# Side-chain swaps in an antibody Fv against a Phytophthora protein

The target is the ARS-binding protein 1 N-terminal domain-containing protein of Phytophthora parasitica.

Target sequence: MPASRLAKTMSEKKEVVTWIEQHGEAPARAATFFQNERGWKISAAQVCYWWKQRDAIKKTPVSNLRLKGAGASRA

Starting Fv, with heavy (HC) and light (LC) chains each numbered sequentially: VH: QVQLVQSGAEVKKPGSSVKVSCKASGGSFSDYPIHWVRQAPGQGLEYLGYINPGDGRTNYNEKFKGRVTITADKSTSTAYMELSSLRSEDTAVYYCARRRYEDDSGGEDYWGQGTMVTVSS VL: DVVMTQSPLSLPVTLGQPASISCRSSQSLLYLIFITYFYWFQQRPGQSPRRLIYKVSNRASGVPDRFSGSGSGTDFTLKISRVEAEDVGVYYCMQDVQLPYTFGQGTKLEIK

Modelled complex:
Amino acid sequence: MPASRLAKTMSEKKEVVTWIEQHGEAPARAATFFQNERGWKISAAQVCYWWKQRDAIKKTPVSNLRLKGAGASRA
Amino acid sequence: QVQLVQSGAEVKKPGSSVKVSCKASGGSFSDYPIHWVRQAPGQGLEYLGYINPGDGRTNYNEKFKGRVTITADKSTSTAYMELSSLRSEDTAVYYCARRRYEDDSGGEDYWGQGTMVTVSS
Amino acid sequence: DVVMTQSPLSLPVTLGQPASISCRSSQSLLYLIFITYFYWFQQRPGQSPRRLIYKVSNRASGVPDRFSGSGSGTDFTLKISRVEAEDVGVYYCMQDVQLPYTFGQGTKLEIK
């Protein structure tokens, strides 16, 4: 089992999605890049999921902590 | 060893279109983007855009949006760049380029031989 | 767009002497605070561009150690410790921090 999973902030998810768009790379490649360059404990599957959600991720304001909590609450 | 071989030189009239091909060999075509760059005679290098052949994603330099189309054919490992509504200032050598996938260095390290496109009336 | 400005644009050099080319970007090339996406390319007469230096200071495969790169933020330098005849050509700096990727104007190195 993984020892821990670090939740990534919306800002960090935006960082990954922007990198994929900017460089034209596959999401799995981005996972390897950020593992190597930032030391992040992220998987190709996680990055692929963020990539599928990229429109929502890009539109979420980064400075609003209440949106992070509000997004988790049941509407 | 990755190689990128481009189609031959073209002479075009203003207002027409040109489509340059870039055939890749010696590596996975679908795993890495193909970039297009041009160089007018005696001038510097200018970026046009990319395609990721794996999923078809493109990004175009906004200077050329509406006139440039980049495509890829996975079955032939060939990328294409088409430039429409040609003008004399589009006269240039057009290059395809690809990063070296075996290191994390970034920057395009494999370049085609270039395709001269001459636009004259 | 990020503007890349090279100096000098023309660089006549005596064989065996050092050469230095500078490149300034209109904004920082430090991607997400940890990687500087800055490159030098060499284009010999009649040839396609060739990657010379990546990530500011790393020599590409097959590049002689007389070539070195340095710099940070917005100011970057390519040095050739002893110019040889085969070094004739045009040198371009490039950034891929953001789209569109942009190049400097080029520095034409010639033997005088």
């Amino acid at each position: 089992m993984p020892a821990s999973r670090l939740a990534k902030t919306m800002s960090e998810k935006k960082e990954v999605v922007t990198w994929i768009e900017q460089h034209g790379e596959a999401p799995a490649r981005a996972a390897t890049f950020f593992q190597n360059e930032r030391g992040w404990k992220i998987s190709a599957a996680q990055v692929c999921y963020w990539w599928k959600q990229r429109d929502a991720i890009k539109k979420t304001p980064v400075s609003n902590l209440r949106l992070k909590g509000a997004g988790a609450s049941r509407a | 060893q990755v190689q990128l071989v481009q189609s031959g030189a073209e002479v075009k009239k203003p207002g027409s279109s040109v489509k340059v091909s870039c055939k890749a060999s010696g590596g996975s075509f679908s795993d890495y983007p193909i970039h297009w760059v041009r160089q007018a005679p005696g001038q510097g290098l200018e970026y046009l855009g990319y395609i990721n052949p794996g999923d078809g994603r493109t990004n175009y330099n906004e200077k050329f949006k509406g006139r440039v189309t980049i495509t890829a054919d996975k079955s032939t490992s060939t990328a294409y760049m088409e430039l429409s509504s040609l003008r004399s200032e589009d006269t240039a050598v057009y290059y395809c380029a690809r990063r070296r996938y075996e290191d994390d260095s970034g920057g395009e390290d494999y370049w085609g031989q270039g395709t001269m496109v001459t636009v004259s009336s | 767009d990020v503007v890349m400005t090279q100096s000098p644009l023309s660089l006549p050099v005596t064989l065996g002497q050092p050469a230095s080319i500078s490149c300034r970007s209109s904004q920082s090339l430090l991607y997400l605070i940890f990687i500087t996406y800055f490159y030098w390319f060499q284009q010999r007469p009649g040839q396609s561009p060739r990657r010379l230096i990546y990530k500011v200071s790393n020599r590409a495969s097959g590049v002689p150690d007389r070539f070195s790169g340095s710099g940070s933020g917005t100011d970057f330098t390519l040095k050739i410790s002893r110019v040889e005849a085969e070094d004739v050509g045009v040198y371009y700096c490039m950034q891929d921090v953001q789209l569109p990727y942009t190049f400097g104007q080029g520095t034409k190195l010639e033997i005088k």

All structures and outcomes described here are computed predictions that no measurement has verified.

## 1. HC R99K and LC L99W

The HC R99K, LC L99W form is predicted to grip the target far less tightly than the starting design, which remains the current lead. Originally, HC R99 in CDR-H3 grazes target E25, and LC L99 in CDR-L3 rests against target Q22. The mutant cannot be placed reliably. Tryptophan may be too bulky here, but neither swap is tested alone.

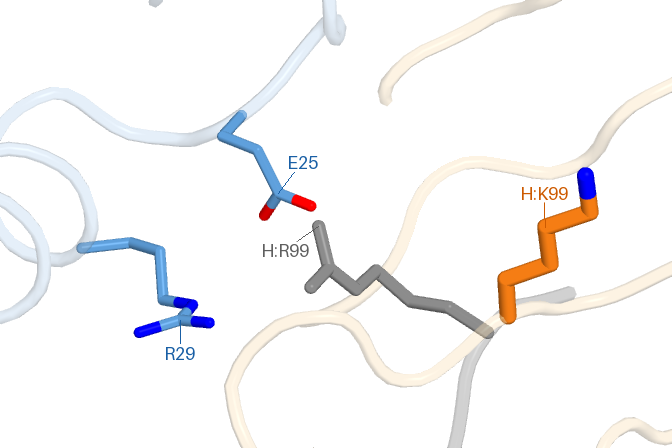
HC R99K overlaid on the earlier pose near target E25 and R29, with the old side chain gray, the new one orange and target residues blue. Only one of the repeated predictions is pictured each time, with dashes for its possible hydrogen bonds; a bond that most other predictions lack is treated as absent in the text.

## 2. HC R57Y and LC L99Y

When HC R57Y and LC L99Y are applied, predicted binding weakens greatly, and both are dropped. HC R57 in CDR-H2 hydrogen-bonds to the backbone of target I20 and E25 and lies against target W51. Tyrosine lacks arginine's array of hydrogen-bond donors, and the second new ring may crowd target Q22. Without a dependable pose, both explanations remain inferences.

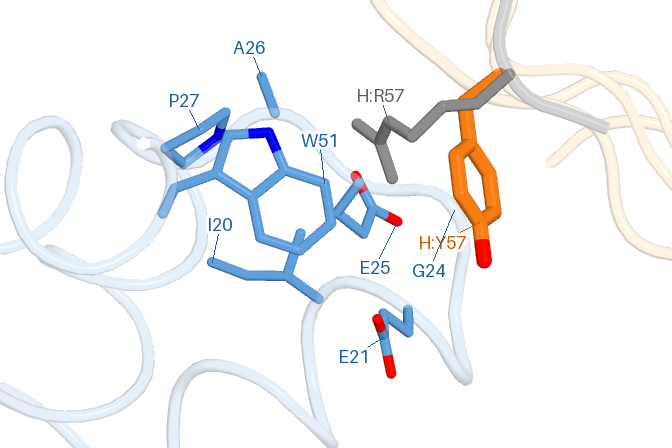
HC R57Y overlaid on the earlier pose near target I20, E25 and W51.

## 3. HC D104Q and LC F34G

The HC D104Q, LC F34G mutant shows better predicted binding and becomes the current lead. HC D104 in CDR-H3 gives up a salt bridge to target R29 and a hydrogen bond to target N36, while LC F34 in CDR-L1 gives up packing against target E37 and R38. Neither replacement makes a lasting contact.

Elsewhere, HC Y101 gains a backbone hydrogen bond to target R29, though HC P33, HC Y50 and LC Y37 lose some packing. These contacts do not readily explain the improvement.

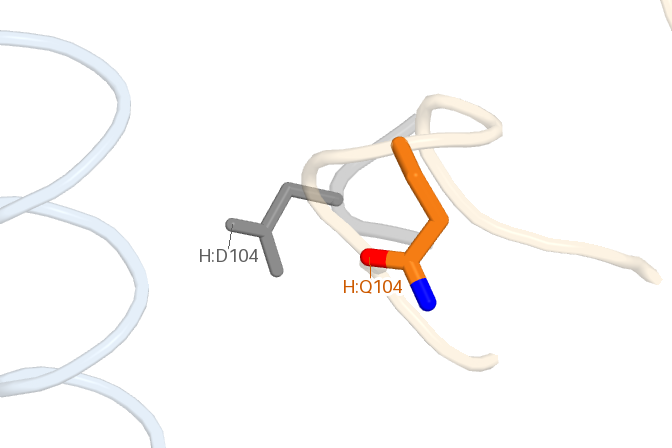
HC D104Q, with the old binder overlaid on the new pose.

## 4. LC Y31M

Modelled binding strength for LC Y31M is lower than for the current lead, so tyrosine stays. Its ring, in CDR-L1, packs against target Q22, which methionine only brushes. HC Y101 also loses its backbone hydrogen bond to target R29. New packing of HC Y32 on target R29 and HC P33 on target E25 apparently fails to compensate.

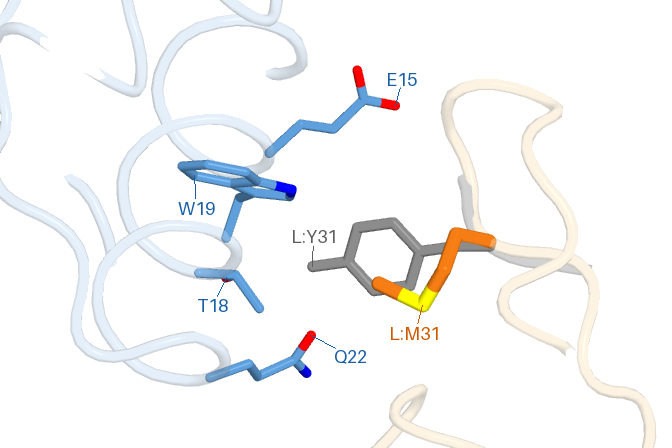
LC Y31M beside target E15, T18, W19 and Q22.

## 5. HC D103Y and LC I33F

In this binder, HC D103Y with LC I33F reduces predicted binding, and neither is kept. HC D103 skims target R29, F33, N36 and E37, whereas tyrosine settles against E37. At LC 33, phenylalanine retains isoleucine's contact with target R38 and adds target F34. The extra aromatic packing leaves the loss unexplained.

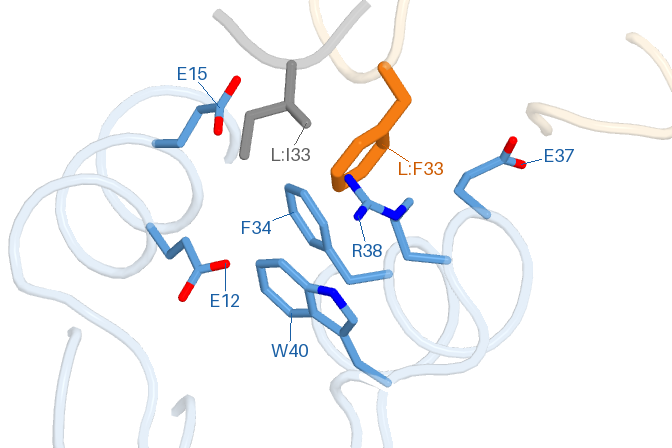
LC I33F among target E15, F34, R38 and W40.

## 6. HC R57I and LC Y31T

The HC R57I, LC Y31T form is expected to hold the target far less tightly than the current lead and is set aside. No trustworthy pose emerges. Isoleucine's side chain cannot replace arginine's hydrogen bonds to the backbone of target I20 and E25, a plausible cause. Removing the LC Y31 ring from target Q22 may also contribute.

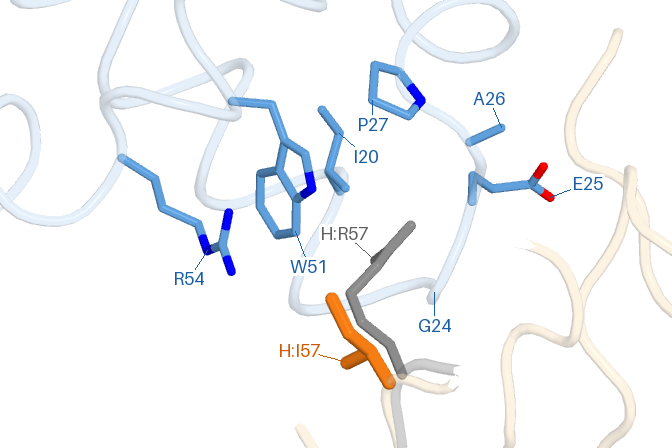
HC R57I near target I20, E25 and W51.

## 7. HC R99P and LC D96S

With HC R99P and LC D96S applied, binding is predicted to strengthen, making this mutant the current lead. LC D96 in CDR-L3 has only marginal contact with target Q22 and H23, whereas the smaller, neutral serine both hydrogen-bonds to H23 and packs against it. Proline at HC 99, like arginine, scarcely reaches target E25.

The pose also shifts. HC Y101 leaves target W19 and H23 to hydrogen-bond with target E25 and lean on target R29, and HC R100 no longer sits near the like charge of R29. Better polar pairing and less repulsion may both help, but the credit cannot be divided between the swaps.

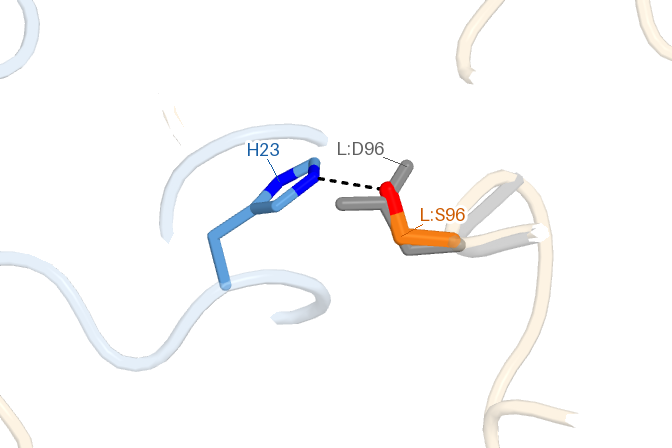
LC D96S beside target H23, with the old binder overlaid on the new pose.

## 8. HC R57I and LC S96G

The HC R57I, LC S96G mutant shows much poorer computed binding and is discarded. In the current lead, HC R57 holds target W51 and the E25 backbone, and LC S96 holds target H23. The mutant docks differently, with isoleucine just reaching target T32 and N36 and glycine making a backbone hydrogen bond to target R38. Removing both polar side chains probably unseats the earlier arrangement.

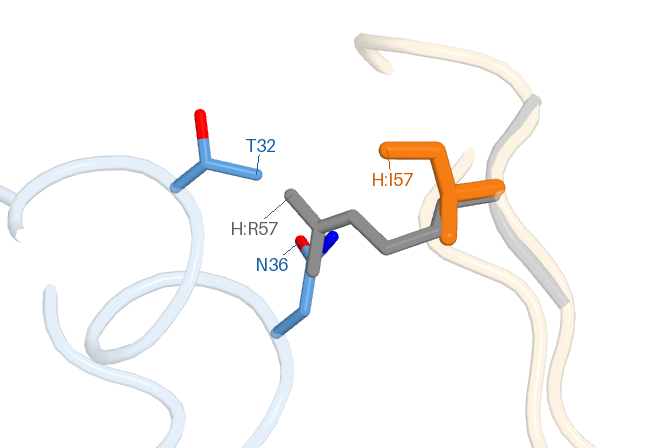
HC R57I near target T32 and N36, with the old binder overlaid on the new pose.

## 9. HC N52A and HC R57K

Predicted binding strength for HC N52A with HC R57K is far below that of the current lead, which stands. The mutant has no convincing placement. Alanine cannot form the hydrogen bond from HC N52, in CDR-H2, to the target G24 backbone. Lysine keeps arginine's charge but lacks the flat guanidinium group that may suit target W51 and the E25 backbone.

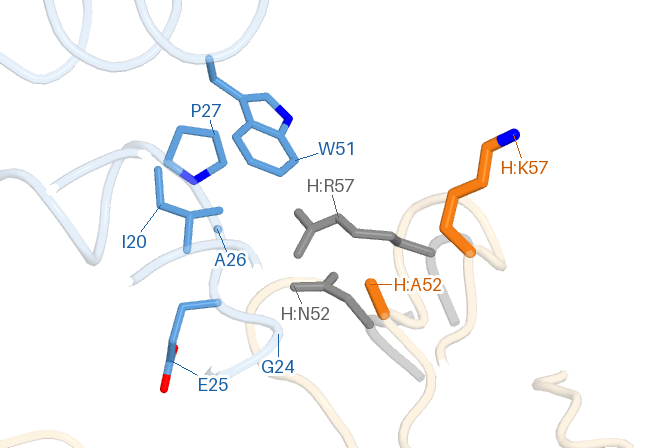
HC N52A and HC R57K overlaid on the earlier pose near target G24, E25 and W51.

## 10. HC Q104D

In this binder, HC Q104D reduces predicted binding, so glutamine is retained. Glutamine now packs against target N36. Aspartate keeps that contact, hydrogen-bonds to the same residue and restores the salt bridge to target R29, but it also approaches negatively charged target E37. Repulsion, together with the cost of stripping water from a carboxylate, may outweigh the added bonds.

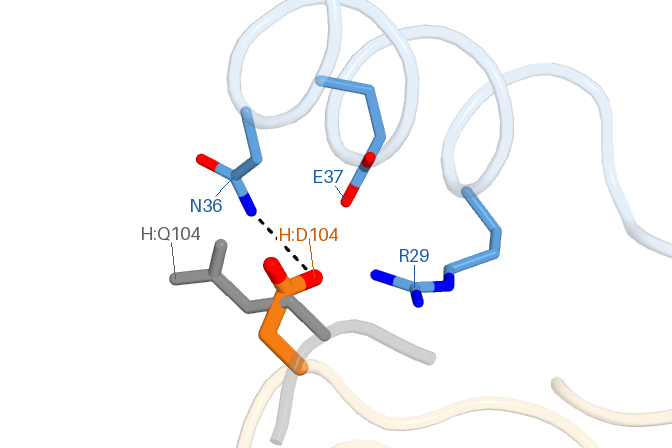
HC Q104D beside target R29, N36 and E37.

## 11. HC R57G and LC Y37F

The HC R57G, LC Y37F form is modelled as gripping far less tightly, leaving the current lead unchanged. Glycine removes the side chain that engages target E25 and W51. In CDR-L1, phenylalanine keeps the ring that meets target W19 and H23 but lacks the hydroxyl that hydrogen-bonds to W19. The resulting pose is uncertain, and either loss could matter.

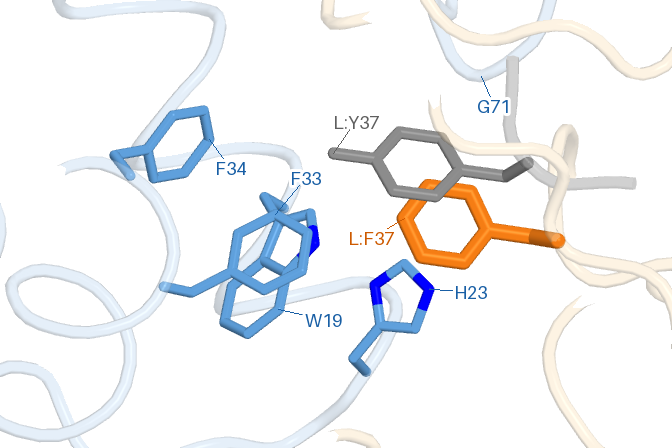
LC Y37F among target W19, H23, F33 and F34.

## 12. HC Y101D

When HC Y101D is applied, binding is expected to weaken, and the swap is rejected. This CDR-H3 tyrosine hydrogen-bonds to target E25 and packs against both it and target R29. Aspartate makes no persistent contact, perhaps because it is shorter and shares the glutamate's charge. HC Y32 gains packing on target R29, while HC Q104 loses its packing on target N36.

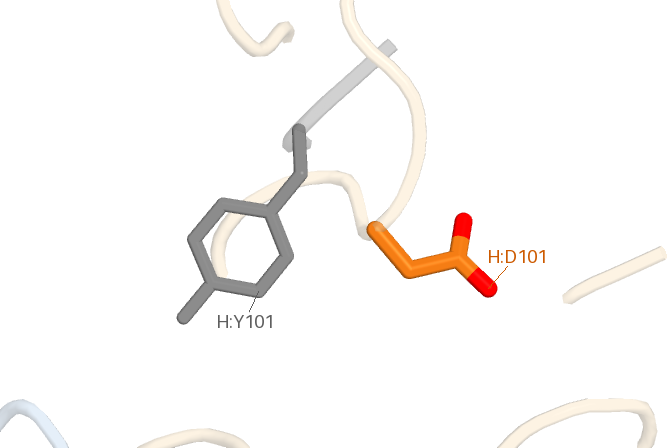
HC Y101D, with the old binder overlaid on the new pose.

## 13. LC Y31S

The LC Y31S mutant shows better modelled binding and becomes the current lead. Before the swap, tyrosine lies against target E15 and T18 and hydrogen-bonds to T18. Serine instead hydrogen-bonds to target E15, as do LC L32 and LC I33 through new backbone bonds, and LC I33 reaches target E12.

HC Q104, LC L32 and LC I35 lose some packing. A small hydroxyl side chain seems to let CDR-L1 close around the glutamate. Methionine offers no such group, and threonine appears only alongside HC R57I, in an earlier background.

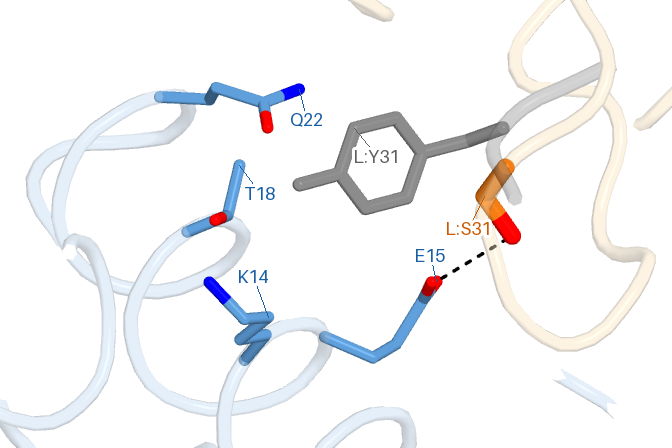
LC Y31S beside target K14, E15, T18 and Q22.

## 14. HC N52I and LC S96A

Computed binding strength for HC N52I with LC S96A is far lower than for the current lead, so neither carries forward. Both replace hydrogen-bonding side chains with hydrocarbon: HC N52 bonds to the target G24 backbone, and LC S96 to target H23. No reliable pose results, which suggests that at least one of these polar groups is important.

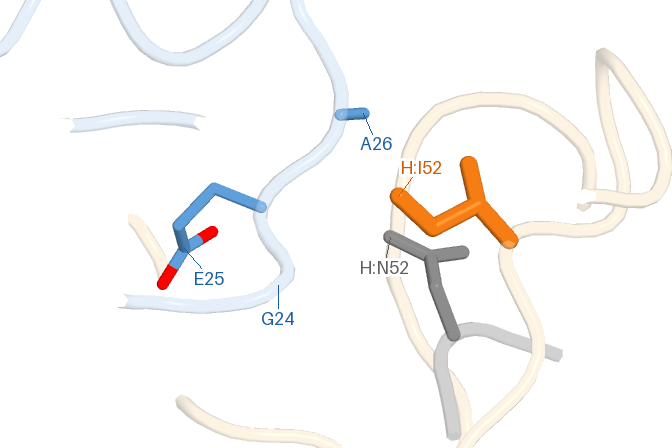
HC N52I near target G24, E25 and A26.

## 15. LC I33W and LC S96Q

In this binder, LC I33W with LC S96Q sharply reduces predicted binding, and the current lead stands. LC I33 nestles among target E12, E15, F34, R38 and W40, with backbone hydrogen bonds to E15 and R38. Tryptophan retains only packing on target E15, and neighbouring LC L32 loses its hold on target K14 and E15. Glutamine trades serine's contacts with target H23 for a backbone hydrogen bond to target Q22. Both replacements may be too large.

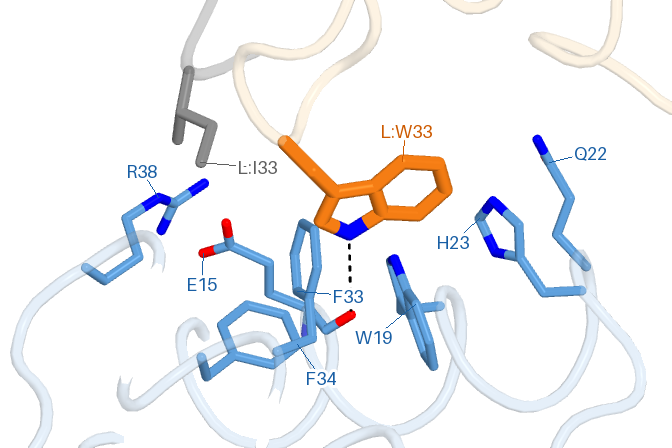
LC I33W near target E15, F34 and R38, with the old binder overlaid on the new pose.

## What the target asks of a binder

Mutant 13 is the best design overall and is predicted to bind far better than the start. It carries HC R99P, HC D104Q, LC Y31S, LC F34G and LC D96S.

Final sequence: VH: QVQLVQSGAEVKKPGSSVKVSCKASGGSFSDYPIHWVRQAPGQGLEYLGYINPGDGRTNYNEKFKGRVTITADKSTSTAYMELSSLRSEDTAVYYCARPRYEDQSGGEDYWGQGTMVTVSS VL: DVVMTQSPLSLPVTLGQPASISCRSSQSLLSLIGITYFYWFQQRPGQSPRRLIYKVSNRASGVPDRFSGSGSGTDFTLKISRVEAEDVGVYYCMQSVQLPYTFGQGTKLEIK

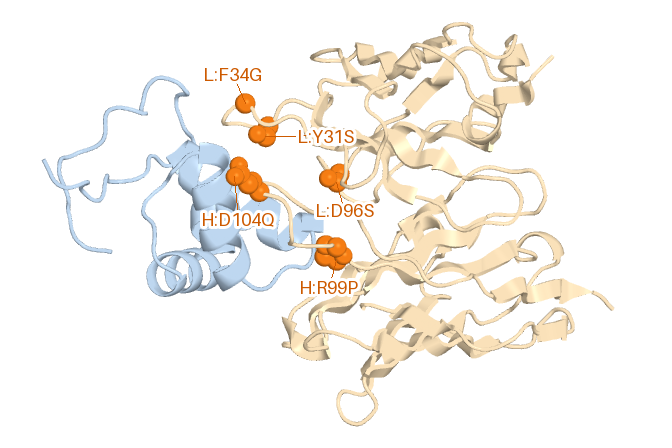
The final complex, with the target pale blue, the binder pale orange and side chains that differ from the start as orange spheres.

The predictions favor hydrogen-bond donors facing the target backbone from I20 to E25, supplied by HC Y50, HC N52, HC R57 and LC Y101. They favor small hydroxyl side chains at LC 31 and LC 96, facing target E15 and H23 respectively. Isoleucines at LC 33 and LC 35 pack around target F34 and R38, LC Y37 covers target W19, LC L99 rests on target Q22, and LC K55 pairs with target E37.

Single swaps give the firmest support, favoring serine at LC 31, tyrosine at HC 101 and neutral glutamine at HC 104. Aspartate is disfavored at both HC positions, even where it makes a salt bridge. Paired swaps argue more tentatively against replacing HC R57, HC N52 or LC S96, and against aromatic bulk at LC 33 or LC 99.